The target is a putative endonuclease from Pontibacter.

Target sequence: MMQGEPHYFVYIFGDQTHENVEIGVAGDLYKLTHTQAVPGVESKTARLVYYEHYSAESDALHRQEQLTRDSLDHAIYLIESVNPNWLDLSDTLDN

Starting nanobody, numbered sequentially along the chain: QVQLVESGGGVVQAGGSLRLSCAASGSGFRPLVMAWYRQAPGNVRRLVAAIHIEFNFINYEDSVRGRFTISRDNAENTVSLQMNSLKPEDTAIYYCNVKALNLDTGDLSDSWGQGTQVTVSS

The predicted pose of the binder on its target:
């Protein structure tokens, strides 16, 4: 089908302590946040606080590795630069 | 490197309108947030309005809500601020701000324009 071009999201889940983040890649961020358990997230209060959209899986995976190698402080800086109140972004997603 | 070119400032009577524009150019960047800030004399620079590109929402300072409209050109990295019903307290230097990813390094850049004066006379 010509519709259904691949979409990949690099995401960050975080909590209010600012001490725990989970960085991953998903093909359907809406399903991840509304219908699926997030891999590696232990806290039930963790929220989607940041994401980036990519059209190629290799670009998303490269970005995920880059973010995972960076310090926690760099991830927090990124989150706070674009989402300073650590709002739950799951409600900004289209189905 | 992101370069910002601002335009649209000036002097206007209270109740009037102005439109500010800011074009972001360069290669190897991906904008995440495009915003307008302002700074009145003796005060800190404060957010006026922001477009969060990936998250697809817009944020306004309470004092400008309903009077100012931030917008972005679909095909270009241009952000505009339509300012209606201007008041003397809107007098300030207005700054364009772009937060963008450097596509080569993954670092977040935080770029600012030179500022454009808006003066609202009573």
């Amino acid at each position: 089908m010509m519709q259904g071009e691949p979409h990949y999201f690099v995401y960050i889940f975080g909590d209010q302590t600012h001490e725990n983040v989970e960085i991953g890649v998903a093909g359907d961020l809406y399903k991840l946040t509304h219908t699926q358990a997030v891999p590696g997230v232990e806290s039930k209060t963790a929220r989607l606080v940041y994401y980036e959209h990519y059209s190629a899986e290799s670009d998303a995976l490269h970005r995920q590795e880059q973010l995972t190698r960076d310090s926690l402080d760099h991830a927090i800086y990124l989150i706070e630069s674009v989402n300073p109140n650590w709002l739950d972004l799951s409600d900004t997603l289209d189905n | 490197q992101v370069q910002l070119v601002e335009s649209g400032g000036g002097v206007v009577q209270a109740g009037g309108s102005l439109r500010l524009s800011c074009a972001a150019s360069g290669s190897g960047f991906r904008p995440l947030v495009m915003a307008w800030y302002r700074q009145a004399p003796g005060n800190v620079r404060r957010l006026v309005a922001a477009i969060h590109i990936e998250f697809n929402f817009i944020n306004y300072e309470d004092s400008v809500r309903g009077r100012f409209t931030i917008s972005r050109d679909n095909a270009e990295n241009t952000v505009s601020l339509q300012m209606n019903s201007l008041k003397p307290e809107d007098t300030a230097i207005y700054y364009c701000n772009v937060k963008a990813l450097n596509l080569d390094t993954g670092d977040l850049s935080d770029s600012w324009g030179q500022g454009t004066q808006v003066t609202v006379s009573s």

All the structures and changes in binding described here come from prediction, and none has been measured.

In round 1, R30P+V33T+L101I leaves the nanobody a weaker predicted binder. Arg30 in CDR1 hydrogen-bonds to the backbone of target His53, and proline, with no donor to offer, loses that link. Thr33 and Ile101 keep their predecessors' packing, on target Val82 and on Glu52 and Arg63 respectively. Other contacts come and go, with binder Glu54 and Thr105 losing hydrogen bonds, so proline is only the likeliest suspect. The starting design remains the template.

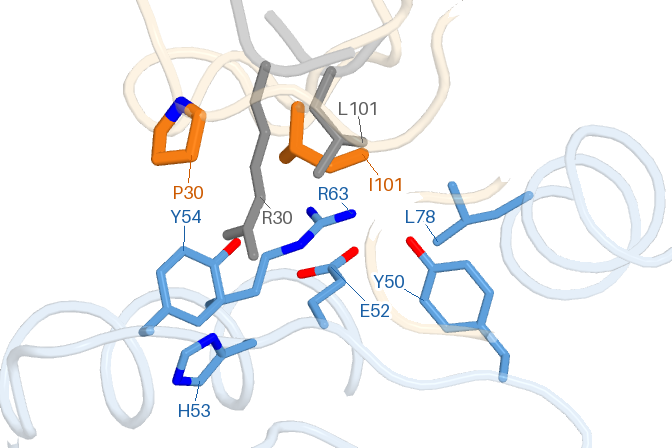
L101I and R30P near target Glu52, His53 and Arg63, with old side chains gray, new ones orange and target residues blue. In every panel, a dashed line is a polar contact in that particular model; a bond that most other predictions lack is treated as absent in the text.

Round 2 tries F55M+F57L+G106D, and the predicted call is sharply reduced binding. The variant has no reliable placement on the target, so its contacts are unknown. In the template, Phe55 in CDR2 lies against target Tyr50, Tyr51, Val82 and Leu89, Phe57 only grazes Leu89, and the Gly106 backbone bonds to target Arg63. Flexible methionine may be a poor substitute for a ring on that hydrophobic patch.

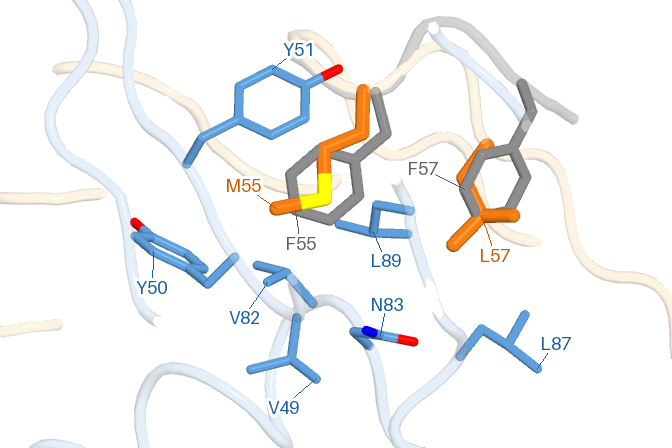
F55M and F57L near target Tyr50, Tyr51, Val82 and Leu89.

The affinity predicted for E54F+F55L+D110E, in round 3, trails the template's by a long way. Again no convincing complex emerges. Phenylalanine cannot reproduce the hydrogen bond from Glu54 to the target His53 backbone, and leucine offers less surface than Phe55. Binder Asp110 has no lasting contact to lose, so I suspect the CDR2 pair.

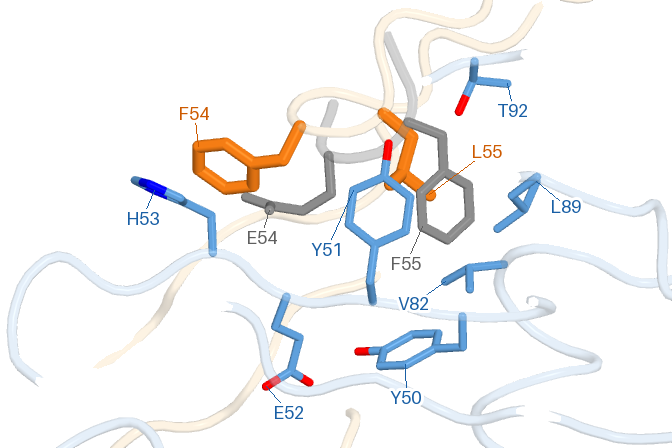
F55L and E54F, laid onto the template's pose, near target Tyr50, Tyr51, His53 and Val82.

After L101G+T105S in round 4, the modelled interface is much less stable. Leu101 in CDR3 rests against target Glu52 and Arg63, while the Thr105 backbone bonds to target Gln66. Glycine removes that packing side chain and may loosen the loop, though with the binding geometry uncertain this is conjecture.

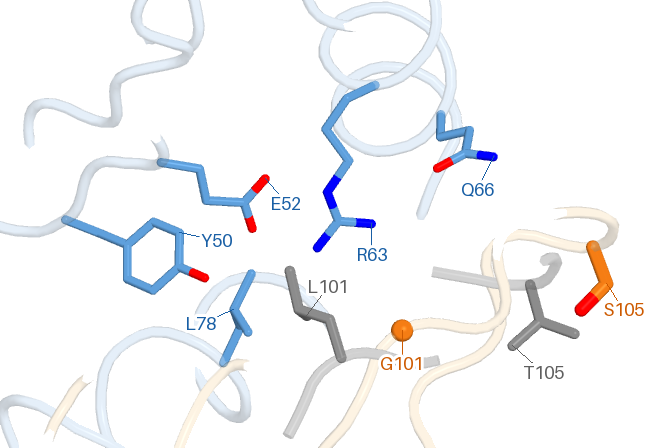
L101G and T105S near target Glu52, Arg63 and Gln66.

Against the target, round 5's E54Q+F55W+N56H makes for a better predicted binder. Trp55 keeps the phenylalanine's partners, extends to target Asn83 and Thr92, and hydrogen-bonds to the Tyr51 backbone, as an indole can and a phenyl ring cannot. Gln54 retains the bond to the target His53 backbone and now packs against Glu52 and His53, perhaps more comfortably without a negative charge beside Glu52. Position 56 makes no persistent contact before or after. The credit cannot be divided, and all three mutations enter the template.

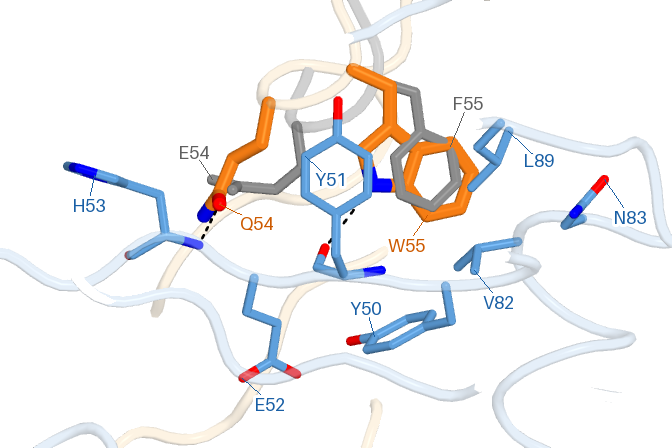
F55W and E54Q among target Tyr50, Tyr51, Glu52, His53 and Asn83.

In round 6, Q54F+W55L+H56N leaves a far weaker binder by prediction, with no trustworthy pose. As in round 3, the binder has phenylalanine at 54 and leucine at 55. Giving up both a polar link to the target's strand and the broad ring beside it probably accounts for the drop.

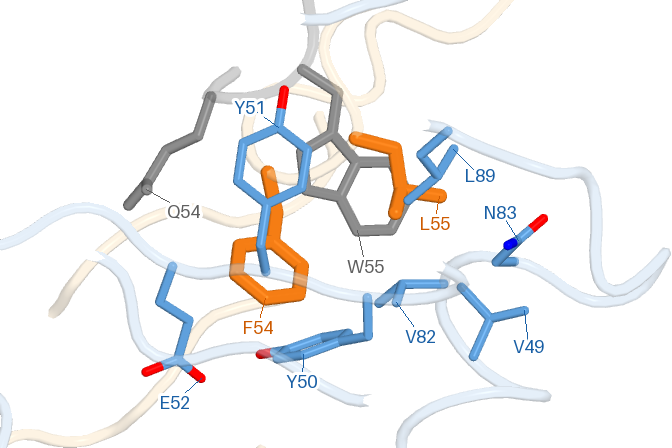
W55L and Q54F, overlaid on the template's pose, near target Tyr50, Tyr51, Glu52 and Val82.

Round 7 looks at F29Y+R30K, and the call is enhanced binding in the model. Lys30 preserves arginine's bond to the target His53 backbone and its packing on Tyr54, but drops a hydrogen bond to Tyr54. Neither residue at binder position 29 touches the target consistently, and binder Leu108 loses contact with target Leu78. The contacts do not explain the gain. Both mutations are carried into the template.

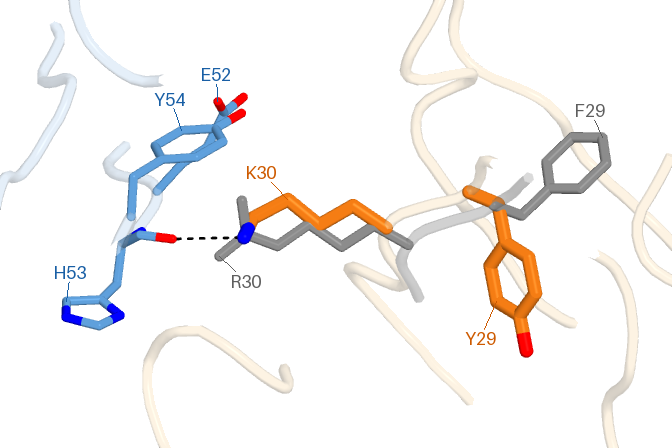
R30K and F29Y beside target Glu52, His53 and Tyr54.

With F57T+D104G in round 8, the computed affinity roughly equals the template's. Thr57 picks up target Thr92, where Phe57 now has no stable partner, and Gly104 brushes target Gln66 just as Asp104 does. Both binder positions look peripheral and fairly tolerant. The template stays as it is.

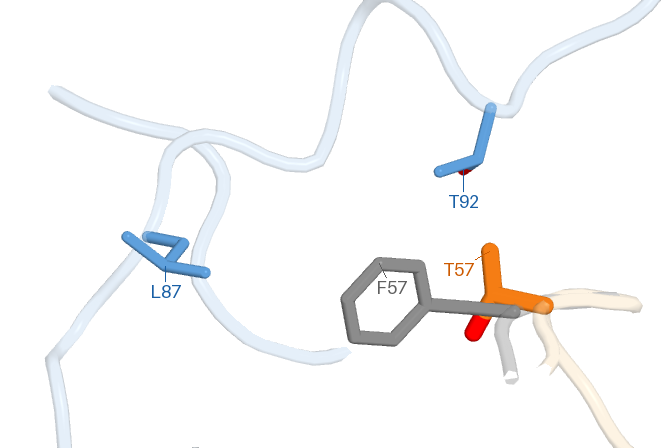
F57T near target Leu87 and Thr92.

The interface after K30R+Q54E+W55F, in round 9, is predicted to be far less stable. These reversions cost the packing of binder residue 30 on target Tyr54, and that of residue 54 on Glu52 along with its bond to His53. Phe55 keeps the hydrophobic partners but loses target Asn83 and the indole's bond to Tyr51. The binder's backbone finds new bonds to target Tyr51, Thr92 and Gln66, which apparently do not compensate.

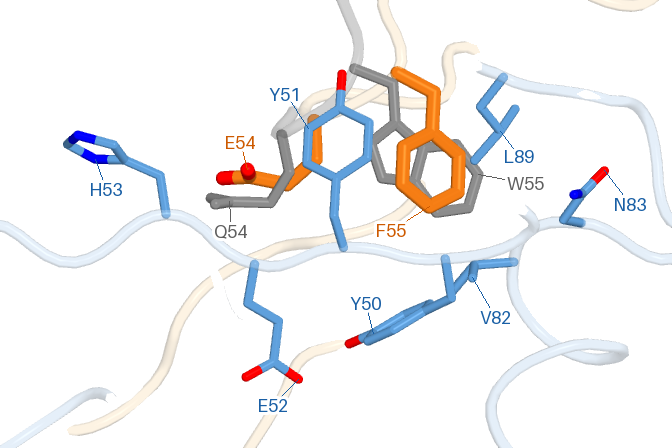
W55F and Q54E near target Tyr51, Glu52, His53 and Asn83.

Round 10's L32W+W55V makes for a much worse binder in the prediction, and one that cannot be placed with confidence. Leu32 in CDR1 sits against target Tyr50 and Val82, which Trp55 also contacts. Tryptophan may crowd the first site while valine underfills the second, so ring bulk does not seem transferable between them.

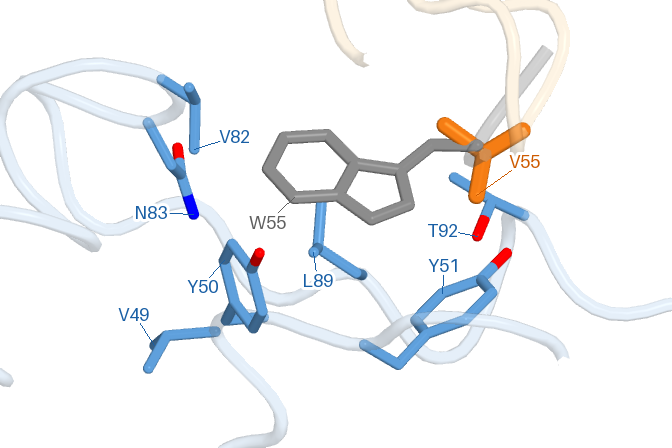
W55V, superimposed on the template's pose, near target Tyr50, Tyr51, Val82 and Leu89.

In round 11, H52D+G106N leaves the binder far weaker in predicted affinity, without a dependable pose. His52 in CDR2 hydrogen-bonds to the backbone of target Val82, and a shorter, negatively charged aspartate is unlikely to do the same. Gly106 only skims target Arg63 and Gln66, but its backbone flexibility may matter, so either mutation could be responsible.

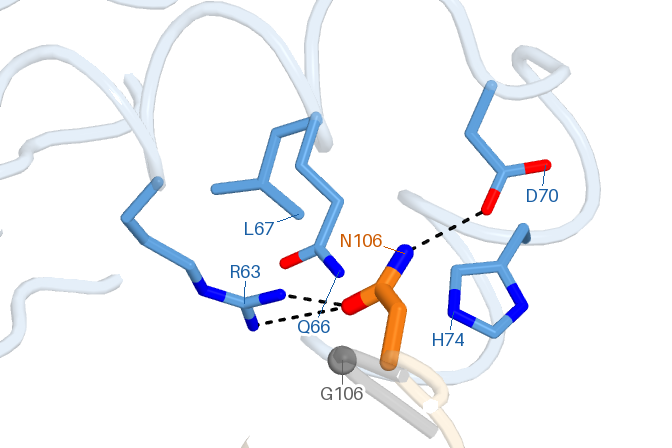
G106N near target Arg63, Gln66 and His74.

For K30V+G106D+L108F in round 12, the predicted call is greatly reduced binding. Here the nanobody shifts on the target. Asp106 hydrogen-bonds to target His62 and Gln66, Phe108 packs on Leu78 where Leu108 met Tyr77, and other new contacts appear. But Val30 loses target His53 and Tyr54, binder Leu32 leaves Val82, and Trp55 comes away from both Tyr50 and Val82. The new bonds seem a poor trade for that central packing.

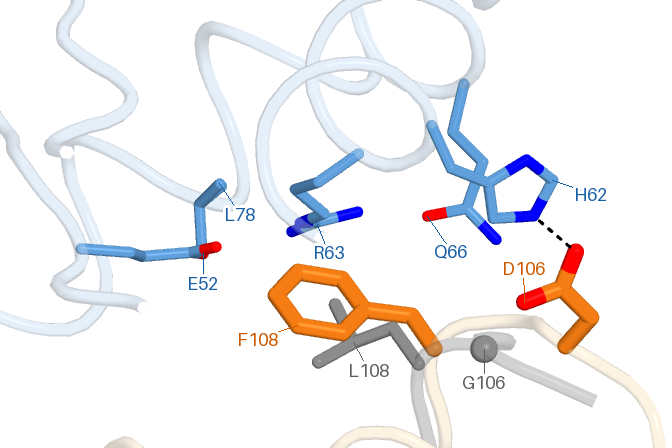
G106D and L108F near target His62, Gln66 and Leu78, with the old binder laid onto the new pose.

The affinity expected from K30H+L32G+W55Y, in round 13, falls well below the template's, and the pose is unresolved. Tyrosine keeps position 55 aromatic, but glycine strips away Leu32's packing on target Tyr50 and Val82, and histidine may not reach the His53 backbone as lysine does. Tyrosine cannot be judged on its own here.

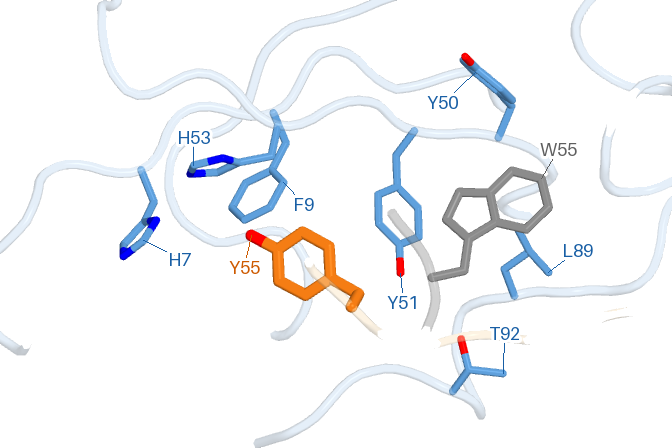
W55Y near target Tyr50, Tyr51, Leu89 and Thr92.

Following L32T+D104L+L108H in round 14, the interface is predicted to be much less stable, with no clear binding mode. Leu32, against target Tyr50 and Val82, and Leu108 in CDR3, against Tyr77, both become more polar, which plausibly weakens their packing. Asp104 scarcely meets target Gln66 and seems a less likely cause.

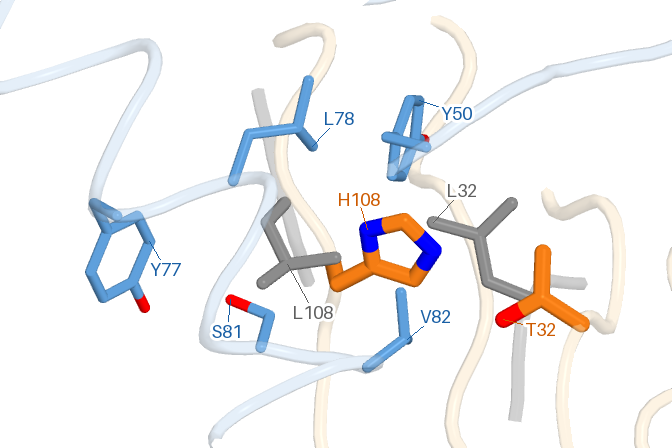
L108H and L32T near target Tyr50, Tyr77 and Val82.

Against the target, Q54E+W55L+T105S in round 15 makes for a far poorer modelled binder. Of tryptophan's partners on the target, Leu55 holds only Tyr51 and Leu89, and the hydrogen bond is gone. Glu54 rests on target His53 but loses the bond to its backbone and the packing on Glu52. Ser105, like threonine, just grazes target Gln66. Although binder His52 gains packing on target Val82, the thinner contacts at 54 and 55 probably dominate.

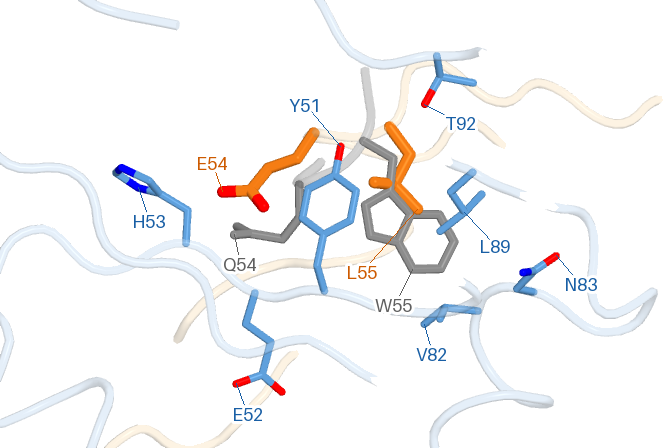
W55L and Q54E near target Tyr51, His53, Val82 and Leu89.

In round 16, K30R+W55F leaves a much weaker predicted binder. Arg30 makes the same contacts as lysine, with target His53 and Tyr54. Phe55 gives up target Asn83, Thr92 and the bond to Tyr51, and the neighbouring Gln54 loses its bond to the His53 backbone. This points to the value of tryptophan, although round 7 leaves open a contribution from lysine.

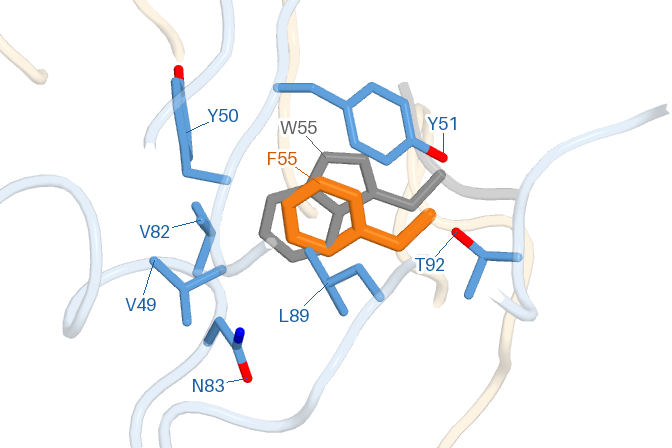
W55F among target Tyr50, Tyr51, Asn83 and Thr92.

Round 17 tests L32W+L103I+G106D, and the prediction is a steep drop in binding, with no credible pose. Leu103 and Gly106 lie only lightly against the target near Gln66, whereas Leu32 packs on Tyr50 and Val82. Crowding by tryptophan is plausible, but Asp106 also appears in two earlier variants that fared badly.

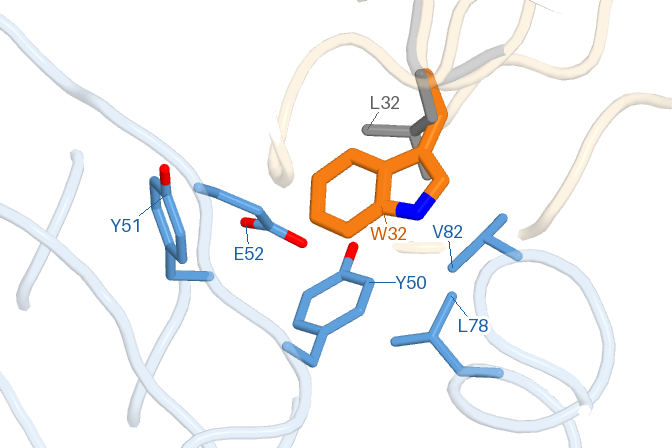
L32W, set onto the template's pose, near target Tyr50, Leu78 and Val82.

The computed affinity conferred by V33M+I53T+F57M, in round 18, exceeds the template's. Met33 stays on target Val82, and Met57 reaches Leu87, giving that position a hydrophobic partner it lacked. Binder residue 53 makes no regular contact either way. Gln54 gains packing on target His53, while Trp55 loses Asn83 and its bond to Tyr51, and Leu101 loses Glu52. The methionines may mould better to the surface, though no mutation is isolated. All three are kept.

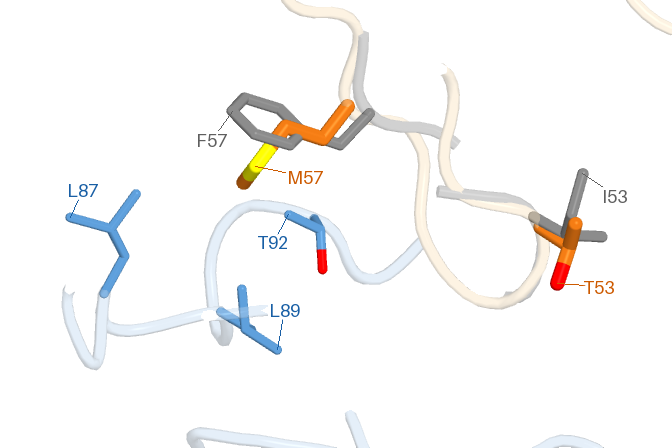
F57M and I53T near target Leu87, Leu89 and Thr92.

That design is the best of the run, predicted to bind far better than the start, and its interface is modelled with confidence. It carries F29Y+R30K+V33M+I53T+E54Q+F55W+N56H+F57M.

Final sequence: QVQLVESGGGVVQAGGSLRLSCAASGSGYKPLMMAWYRQAPGNVRRLVAAIHTQWHMINYEDSVRGRFTISRDNAENTVSLQMNSLKPEDTAIYYCNVKALNLDTGDLSDSWGQGTQVTVSS

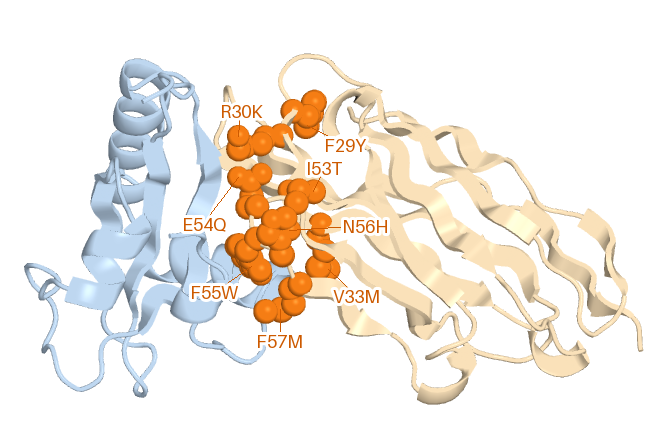
The whole final complex, with the target pale blue, the binder pale orange and side chains that differ from the start as orange spheres.

The predictions favor a binder that covers the target's hydrophobic patch at Tyr50, Tyr51, Val82 and Leu89. Tryptophan at binder position 55 suits it best, probably more through its broad ring than its hydrogen bond, which the final design lacks. Leu32 and Met33 add aliphatic packing around target Val82, His52 bonds to that residue's backbone, and Met57 extends to Leu87. The backbone of target His53 calls for long polar side chains, supplied by binder Lys30 and Gln54. In CDR3, Leu101 and Leu108 rest on target Arg63 and Tyr77, while the backbones of Asp104 and Gly106 bond to Gln66 and His74.

The predictions disfavor smaller residues at binder position 55, phenylalanine or a return to glutamate at 54, proline, valine or histidine at 30, and the replacements tried for Leu32, His52, Leu101, Gly106 and Leu108. Every mutation was tested alongside others, so these preferences are inferences, firmest at position 55.